The target was a DUF3152 domain-containing protein: MKSSGKFDNTTLNLNAAGSSGTLRTYTVRTETSSGLDANKVAAQIAAVLNDPRSWTGKGSVRFALVAEPAKASFTITLASPVTAAKSCAITSGTCLVGTEVVLDALAWKNTAATYGSDAAGWQSYLVNHGVGTALGKKPANCAKAGKPAPVMMAQQATLGGCAANAWPYP

The starting binder was a nanobody, numbered sequentially along its chain: QVQLQESGGGLVQAGGSLRLSCAASGTLVSIDSSGWYRQAPGKEREFVATIDSTGYTVYADSVKGRFTISRDNAKNTVYLQMNSLKPEDTAVYYCAVRPVSDYRTVYWGQGTQVTVSS

Structure prediction before any mutation:
Amino acid sequence: MKSSGKFDNTTLNLNAAGSSGTLRTYTVRTETSSGLDANKVAAQIAAVLNDPRSWTGKGSVRFALVAEPAKASFTITLASPVTAAKSCAITSGTCLVGTEVVLDALAWKNTAATYGSDAAGWQSYLVNHGVGTALGKKPANCAKAGKPAPVMMAQQATLGGCAANAWPYP
Amino acid sequence: QVQLQESGGGLVQAGGSLRLSCAASGTLVSIDSSGWYRQAPGKEREFVATIDSTGYTVYADSVKGRFTISRDNAKNTVYLQMNSLKPEDTAVYYCAVRPVSDYRTVYWGQGTQVTVSS
């Protein structure tokens, strides 16, 4: 995947699910060389963040998608591996730079072996893990074999005996 | 804390080869992702190559086909094989590591000088 250094921002506005919790506005952009459609990706991310298994599930936070970057409290950027390596130094599918959650666009397109054929689960993991870093959630490891992996665990290479899990509150 | 030690730099003639090593030590459980960056005098540090925990590699266009990044997880060591070296490859080469247990932190080595004579 080539690096263009140019981005398409979503044109979508989507309300947060529910009425309780701190409202966090965000926007989504995709690097033009990734071949990802910014609106399709943004709609998928919004569906993940509004799912009751996501960070919103305990009523402390809600997520509203905004089309205007100036109205966003954070940005989710899908970047080519080269662009991500320039801004994040090195990445494990996600990194946080200031208020920008950088997701590796190639990782988005290529389901990790630990997720088998579950592309949607893998993409949901990338979203929840990346947004978790923006919420200040700390890294985690597999605590007990056979249990769902913590969403804040790196899950692309190994699960440490845990089951693959994309959700903070599964 | 993670400590990184680069080695393998030096002076080589154009067309030659060098192999850089970066050994990680400390309380590191495993390397999540790692990479090599370089900085020539008067220039900004630039990306050279990265390798993630699955073995997926990314290269800067200027080094594709000449450089190969690899890792040995048992030794917590990252390598950069540099072939067909050019004078423009002259720089201080820095290892960068993101450990699994502290994946939000990138640790940097002290750097090793590579000089390619024409």
């Amino acid at each position: 995947m080539k690096s263009s250094g140019k981005f398409d921002n979503t044109t979508l506005n989507l309300n947060a699910a529910g009425s309780s919790g701190t409202l966090r506005t965000y926007t989504v952009r995709t690097e033009t060389s990734s071949g990802l459609d910014a609106n399709k990706v943004a709609a998928q991310i919004a569906a993940v963040l509004n799912d009751p298994r996501s960070w919103t599930g305990k009523g402390s936070v809600r997520f509203a998608l905004v089309a205007e970057p100036a109205k966003a409290s954070f940005t989710i950027t899908l970047a080519s591996p080269v662009t991500a390596a320039k801004s994040c130094a090195i990445t494990s599918g996600t990194c946080l730079v200031g208020t920008e959650v950088v997701l590796d666009a190639l990782a988005w397109k290529n389901t990790a072996a630990t997720y088998g054929s579950d592309a949607a689960g893998w993409q949901s993991y990338l979203v929840n893990h990346g947004v978790g870093t923006a919420l200040g959630k700390k890294p985690a490891n597999c605590a007990k074999a056979g249990k769902p992996a913590p969403v804040m665990m790196a899950q692309q290479a190994t699960l440490g005996g845990c089951a693959a899990n994309a959700w903070p509150y599964p | 804390q993670v400590q990184l030690q680069e080695s393998g730099g030096g002076l080589v003639q154009a067309g030659g080869s060098l192999r850089l090593s970066c050994a990680a030590s400390g309380t590191l459980v495993s390397i999540d992702s790692s990479g090599w960056y370089r900085q020539a005098p008067g220039k900004e540090r630039e990306f050279v190559a990265t390798i993630d925990s699955t073995g997926y590699t990314v290269y800067a266009d200027s080094v594709k086909g000449r450089f190969t990044i690899s890792r040995d997880n048992a030794k917590n060591t990252v390598y950069l094989q540099m072939n067909s070296l050019k004078p423009e490859d002259t720089a201080v080469y820095y290892c960068a590591v993101r450990p699994v247990s502290d994946y939000r932190t990138v640790y940097w080595g002290q750097g090793t000088q590579v000089t390619v004579s024409s």

All structures and binding changes described here were predicted by a model, not observed in experiments.

The first variant, I31E/D32S in CDR1, came out about level with the starting design, which stayed as the reference for further substitutions. The model could not place the starting binder reliably, and neither Glu31 nor Ser32 found a lasting partner on the target.

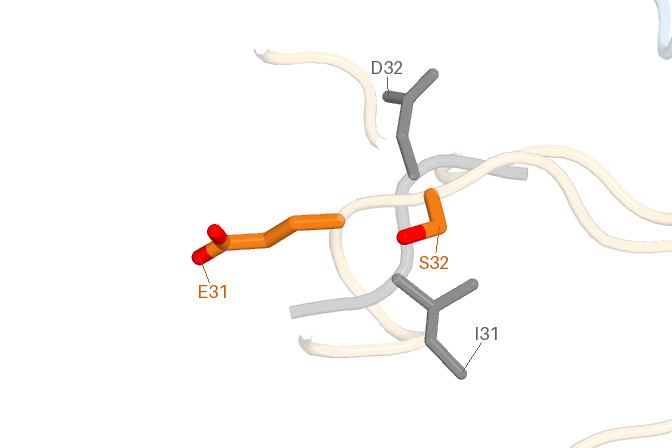
I31E/D32S, with the old binder laid onto the new pose, old side chains in gray and new ones in orange; target residues, blue in other close-ups, are too distant to draw. Only one of the repeated predictions is pictured each time, with dashes for its possible hydrogen bonds; the text goes by what most predictions agree on, which may be fewer bonds.

S33T, also in CDR1, was disfavored by the calculation. Threonine kept the hydroxyl and added a methyl group, but the binder's placement was uncertain both before and after, so no contact explained the decline.

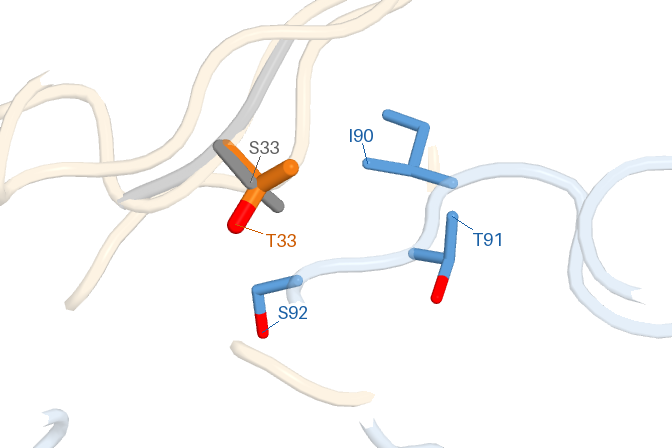
S33T, with the old binder laid onto the new pose, beside target Ile90, Thr91 and Ser92.

The calculation favored Y56R in CDR2, and this variant became the reference. The binder now took a defined position, with Arg56 forming a salt bridge to target Asp104 and lying against target Leu106. Tyrosine cannot supply that charge pair, which probably helped settle the pose.

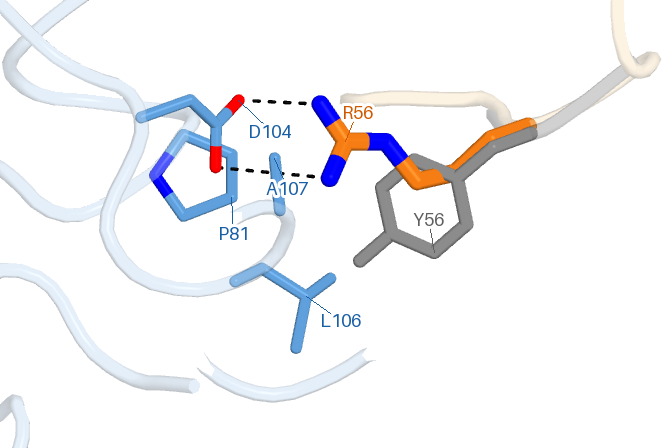
Y56R with target Pro81, Asp104, Leu106 and Ala107.

R98K in CDR3 made little difference and was not kept. Lysine still rested on target Ile90 but lacked arginine's hydrogen bond to that residue's backbone. Hydrogen bonds from binder Asp32 to target Ser92 and from binder Tyr103 to target His129 also disappeared. A long, positive side chain may have sufficed in this setting.

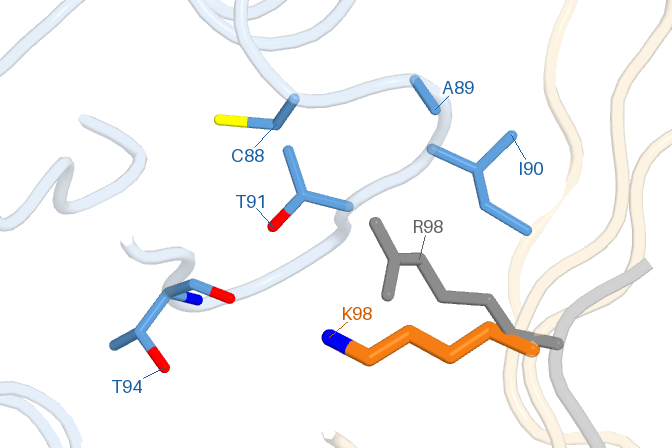
R98K with target Cys88, Ala89, Ile90, Thr91 and Thr94.

D32E/R98S/V100I/Y103R was disfavored. The binder no longer had a reliable pose after three of its hydrogen-bonding residues were replaced together. Among them, Tyr103 had lain against target His129 and Pro139 and bonded to His129 and the Met152 backbone. No single substitution could be blamed.

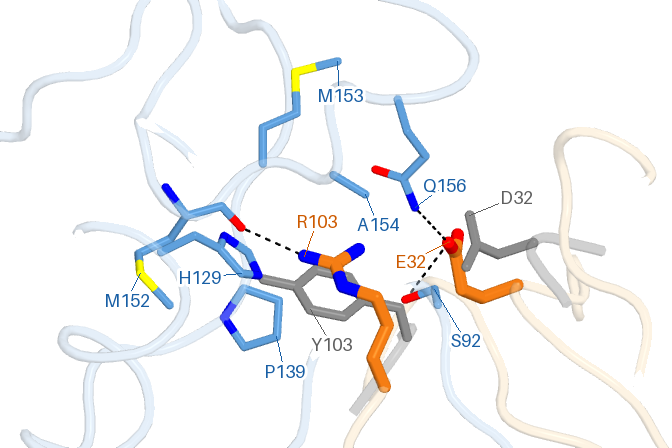
Y103R and D32E with target Ser92, His129, Pro139 and Met152.

The calculation strongly disfavored S34M/T54S/V58I/R98H. Again the placement became uncertain. In the reference, binder Thr54 had met target Ala157, binder Val58 had covered target Pro81 and Val82, and binder Arg98 had bonded to the target backbone. Disturbing several of these at once may have been too much.

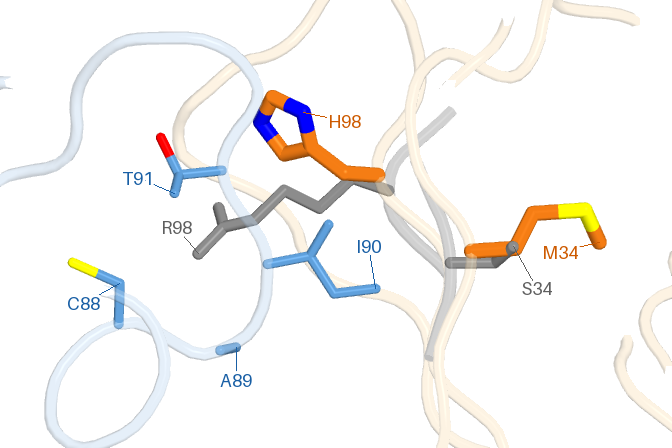
R98H and S34M with target Cys88, Ala89, Ile90 and Thr91.

S34M alone was roughly neutral and was set aside. Binder Ser34 had only grazed target Ile90, and methionine made no consistent contact, although some CDR3 contacts rearranged. By itself, then, this substitution did not account for the preceding large drop.

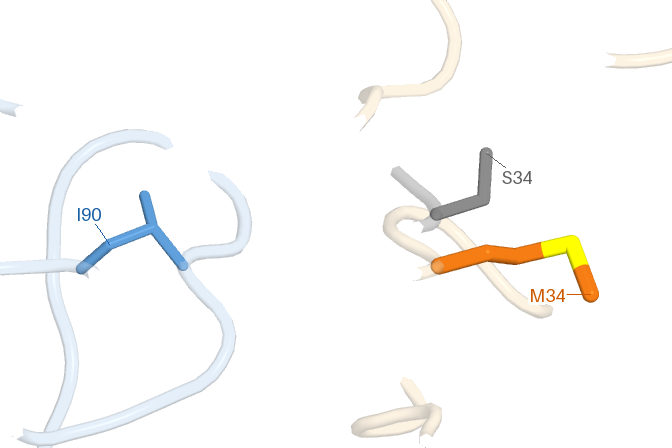
S34M beside target Ile90.

D32S/S53E was favored and joined Y56R in the reference. Binder residue 32 switched its hydrogen bond from target Ser92 to Thr91. Binder Ser53 had only brushed target Gln156 and Ala157, whereas the longer Glu53 lay along target Thr91 and Ser92 and bonded to the Ser92 backbone. The pose shifted, so that binder Ser33 gained hydrogen bonds to target Thr91 and the Ala89 backbone while framework Tyr37 let go of the same loop. This new polar network plausibly drove the gain, though the two substitutions were not separated.

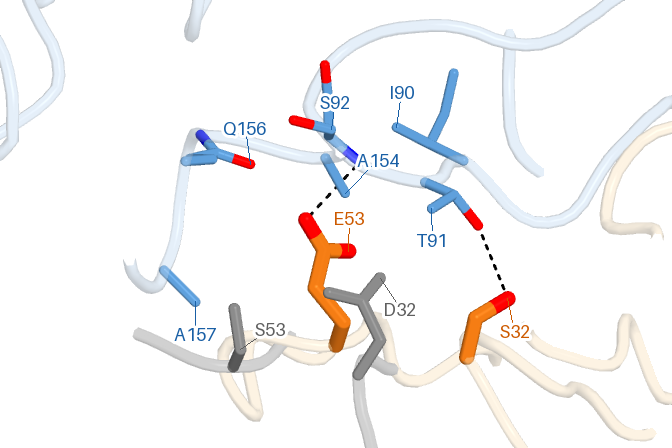
S53E and D32S with target Thr91, Ser92, Gln156 and Ala157.

The calculation disfavored D52G/Y103L. Binder Tyr103 had spanned target Thr91, Thr133 and Pro139, but the smaller leucine met only His129, and Gly52 lost the faint contacts of aspartate. Binder Ser32 and Ser33 also lost hydrogen bonds to the target loop. Either reduced packing or a more flexible CDR2 could have been responsible.

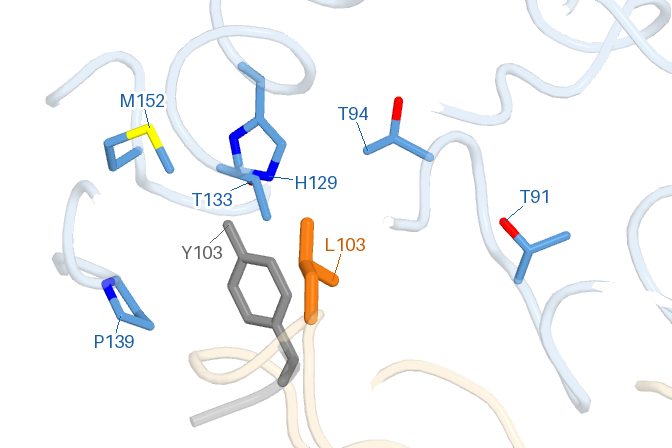
Y103L with target Thr91, His129, Thr133 and Pro139.

T54N/D102N/Y103F/R104Y was disfavored as well. Both new aromatic rings found partners, including target Pro139 and Met152, and binder Tyr104 bonded to the backbone of target Lys137. However, binder residue 54 left target Gln156 and Ala157, the pose moved, and binder Ser32 and Ser33 lost hydrogen bonds. The added CDR3 contacts apparently did not compensate.

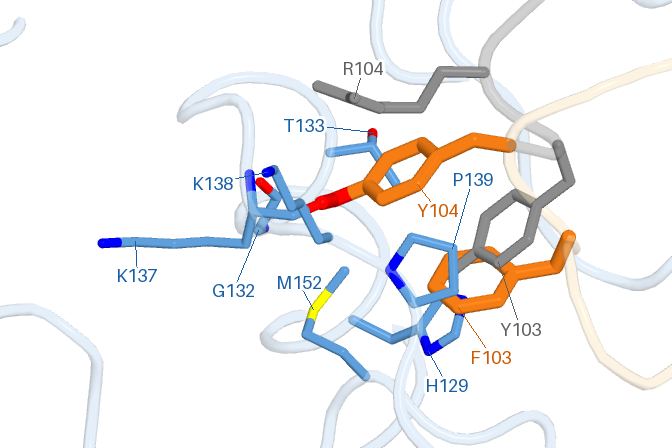
R104Y and Y103F with target His129, Thr133, Lys137, Lys138, Pro139 and Met152.

On its own, T54G was disfavored by the calculation. Threonine had nestled against target Gln156 and Ala157, while glycine scarcely reached Ala157. Binder Ser32 and Ser33 again lost bonds to the target loop as Tyr37 returned to it, suggesting that the threonine helped hold this reference in position.

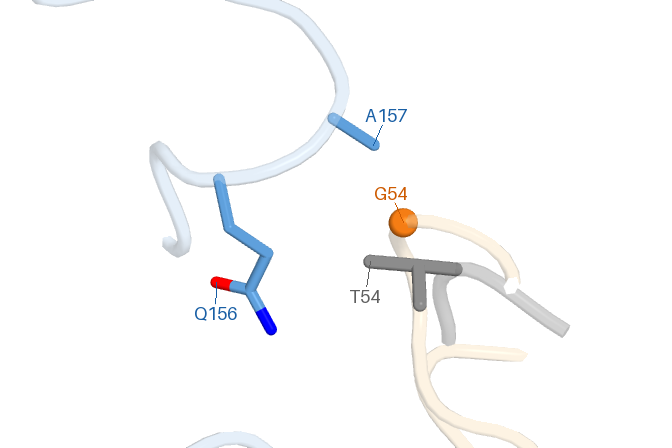
T54G with target Gln156 and Ala157.

V100I in CDR3 left the prediction essentially unchanged and was not adopted. Both side chains only skimmed target Pro139, so the extra carbon seemed to have little to fill.

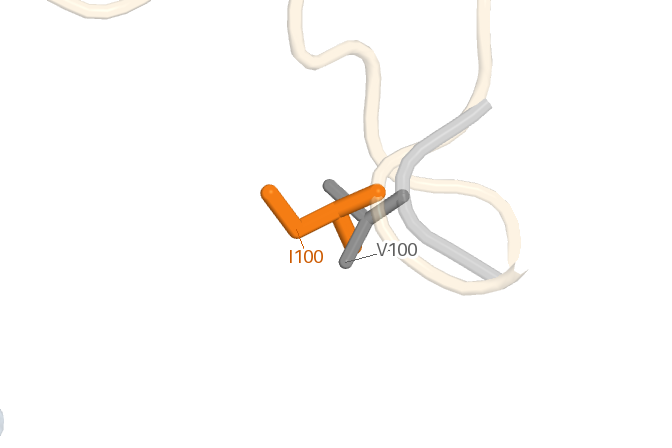
V100I, with no target residue near enough to draw.

L28K in CDR1 was neither favored nor disfavored, and the reference stood. Neither leucine nor lysine engaged the target consistently, which probably explained why a new charge was tolerated. Framework Phe47 gained a contact with target Val82, without evident benefit.

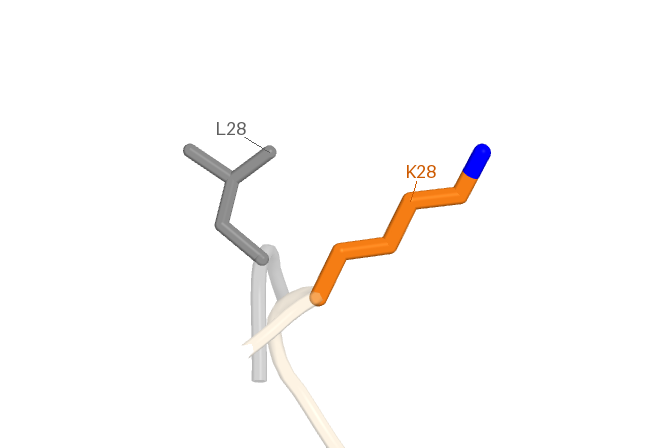
L28K, with the old binder laid onto the new pose and no target residue within drawing range.

The calculation disfavored R98Q. In this reference, binder Arg98 sat against target Ala89 and bonded to its backbone, whereas the shorter, neutral glutamine made only glancing contact with Ile90 and Ser92. The pose shifted, and binder Ser32 and Ser33 lost hydrogen bonds. Given the earlier tolerance of lysine, length or positive charge appeared to matter here.

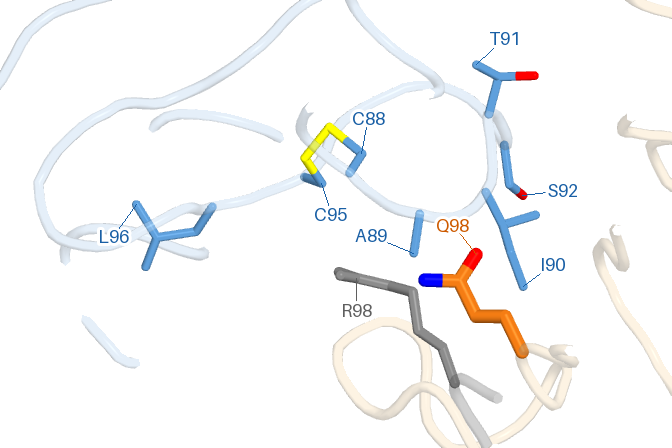
R98Q with target Ala89, Ile90, Ser92 and their neighbors.

A96M/Y103W in CDR3 was strongly favored and became the reference. Binder Met96 reached target Ala89, where alanine had made no regular contact, and binder Thr50 closed onto the same residue. Trp103 kept target Thr91 and Pro139, gave up Thr133, and added His129, Met152, Met153 and Ala154. Both larger side chains probably buried more nonpolar surface, but their separate shares were unknown.

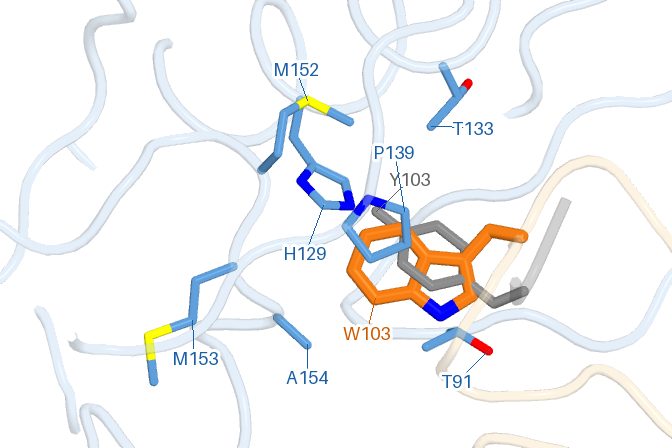
Y103W with target Thr91, His129, Pro139, Met152, Met153 and Ala154.

The calculation favored S32A/T54G/V100I/W103Y, and all four substitutions were carried forward. Binder Ala32 stayed against target Thr91 without the hydrogen bond, Gly54 and Ile100 hardly met the target, and Tyr103 covered only target His129, Pro139 and Met152. Binder Arg98 gained a contact with target Cys95. These mostly reduced contacts did not explain the gain, particularly as T54G alone had been disfavored in an earlier reference.

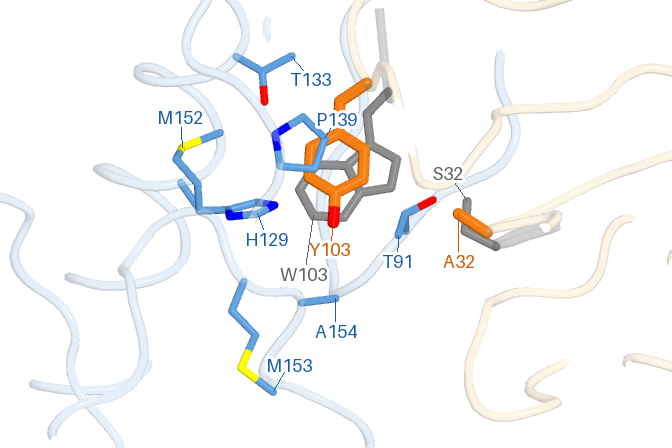
W103Y and S32A with target Thr91, His129, Pro139 and Met152.

R56A/R98K was strongly disfavored. Binder Arg56, which by now rested on target Gln156, gave way to an alanine with no stable contact. Binder Arg98 had bonded to the backbone of target Thr94 and touched Cys95, but lysine turned to Ala89 instead, and binder Thr50 lost target Ala85. The earlier neutral R98K suggested that losing Arg56 was costly, although Arg98 had since changed partners and could also have contributed.

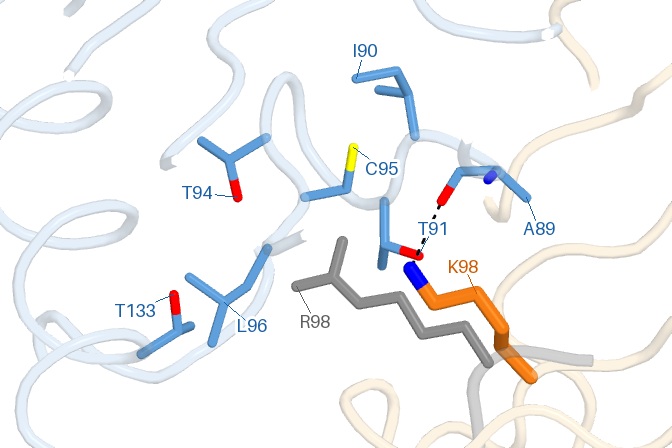
R98K with target Ala89, Thr94, Cys95 and their neighbors.

The best design overall carried D32A/S53E/T54G/Y56R/A96M/V100I, had a confidently modelled interface, and was strongly favored over the start: QVQLQESGGGLVQAGGSLRLSCAASGTLVSIASSGWYRQAPGKEREFVATIDEGGRTVYADSVKGRFTISRDNAKNTVYLQMNSLKPEDTAVYYCMVRPISDYRTVYWGQGTQVTVSS

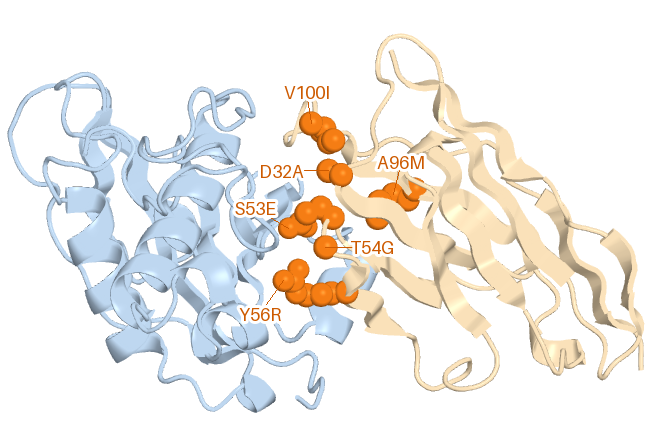
The whole final complex, with the target in pale blue, the binder in pale orange and side chains that differ from the start as orange spheres.

Taken together, the predictions favored a binder that combined hydrogen bonds to the target's Ala89 to Thr94 stretch with nonpolar packing around them. Binder Ser33, Glu53 and Arg98 supplied those bonds, mostly to backbone atoms, while Met96 covered target Cys88 and Ala89 and a small residue at 32 sat against target Thr91. Binder Tyr37, Phe47, Thr50 and Val58 lined the target helix from Pro81 to Lys86, and binder Arg104 lay on target Leu96, Thr133 and Gly136.

The clearest preferences were for arginine at binder position 56 and a long, positive side chain at 98, with arginine the safer choice. Favored designs also had tyrosine or tryptophan at 103, facing target His129, Pro139 and Met152. The predictions argued against threonine at 33 and glutamine at 98, and, less certainly because other substitutions came with them, against leucine, phenylalanine or arginine at 103. Substitutions at 28, 34 and 100 offered little alone, while glycine at 54 was favored only in combination with other changes.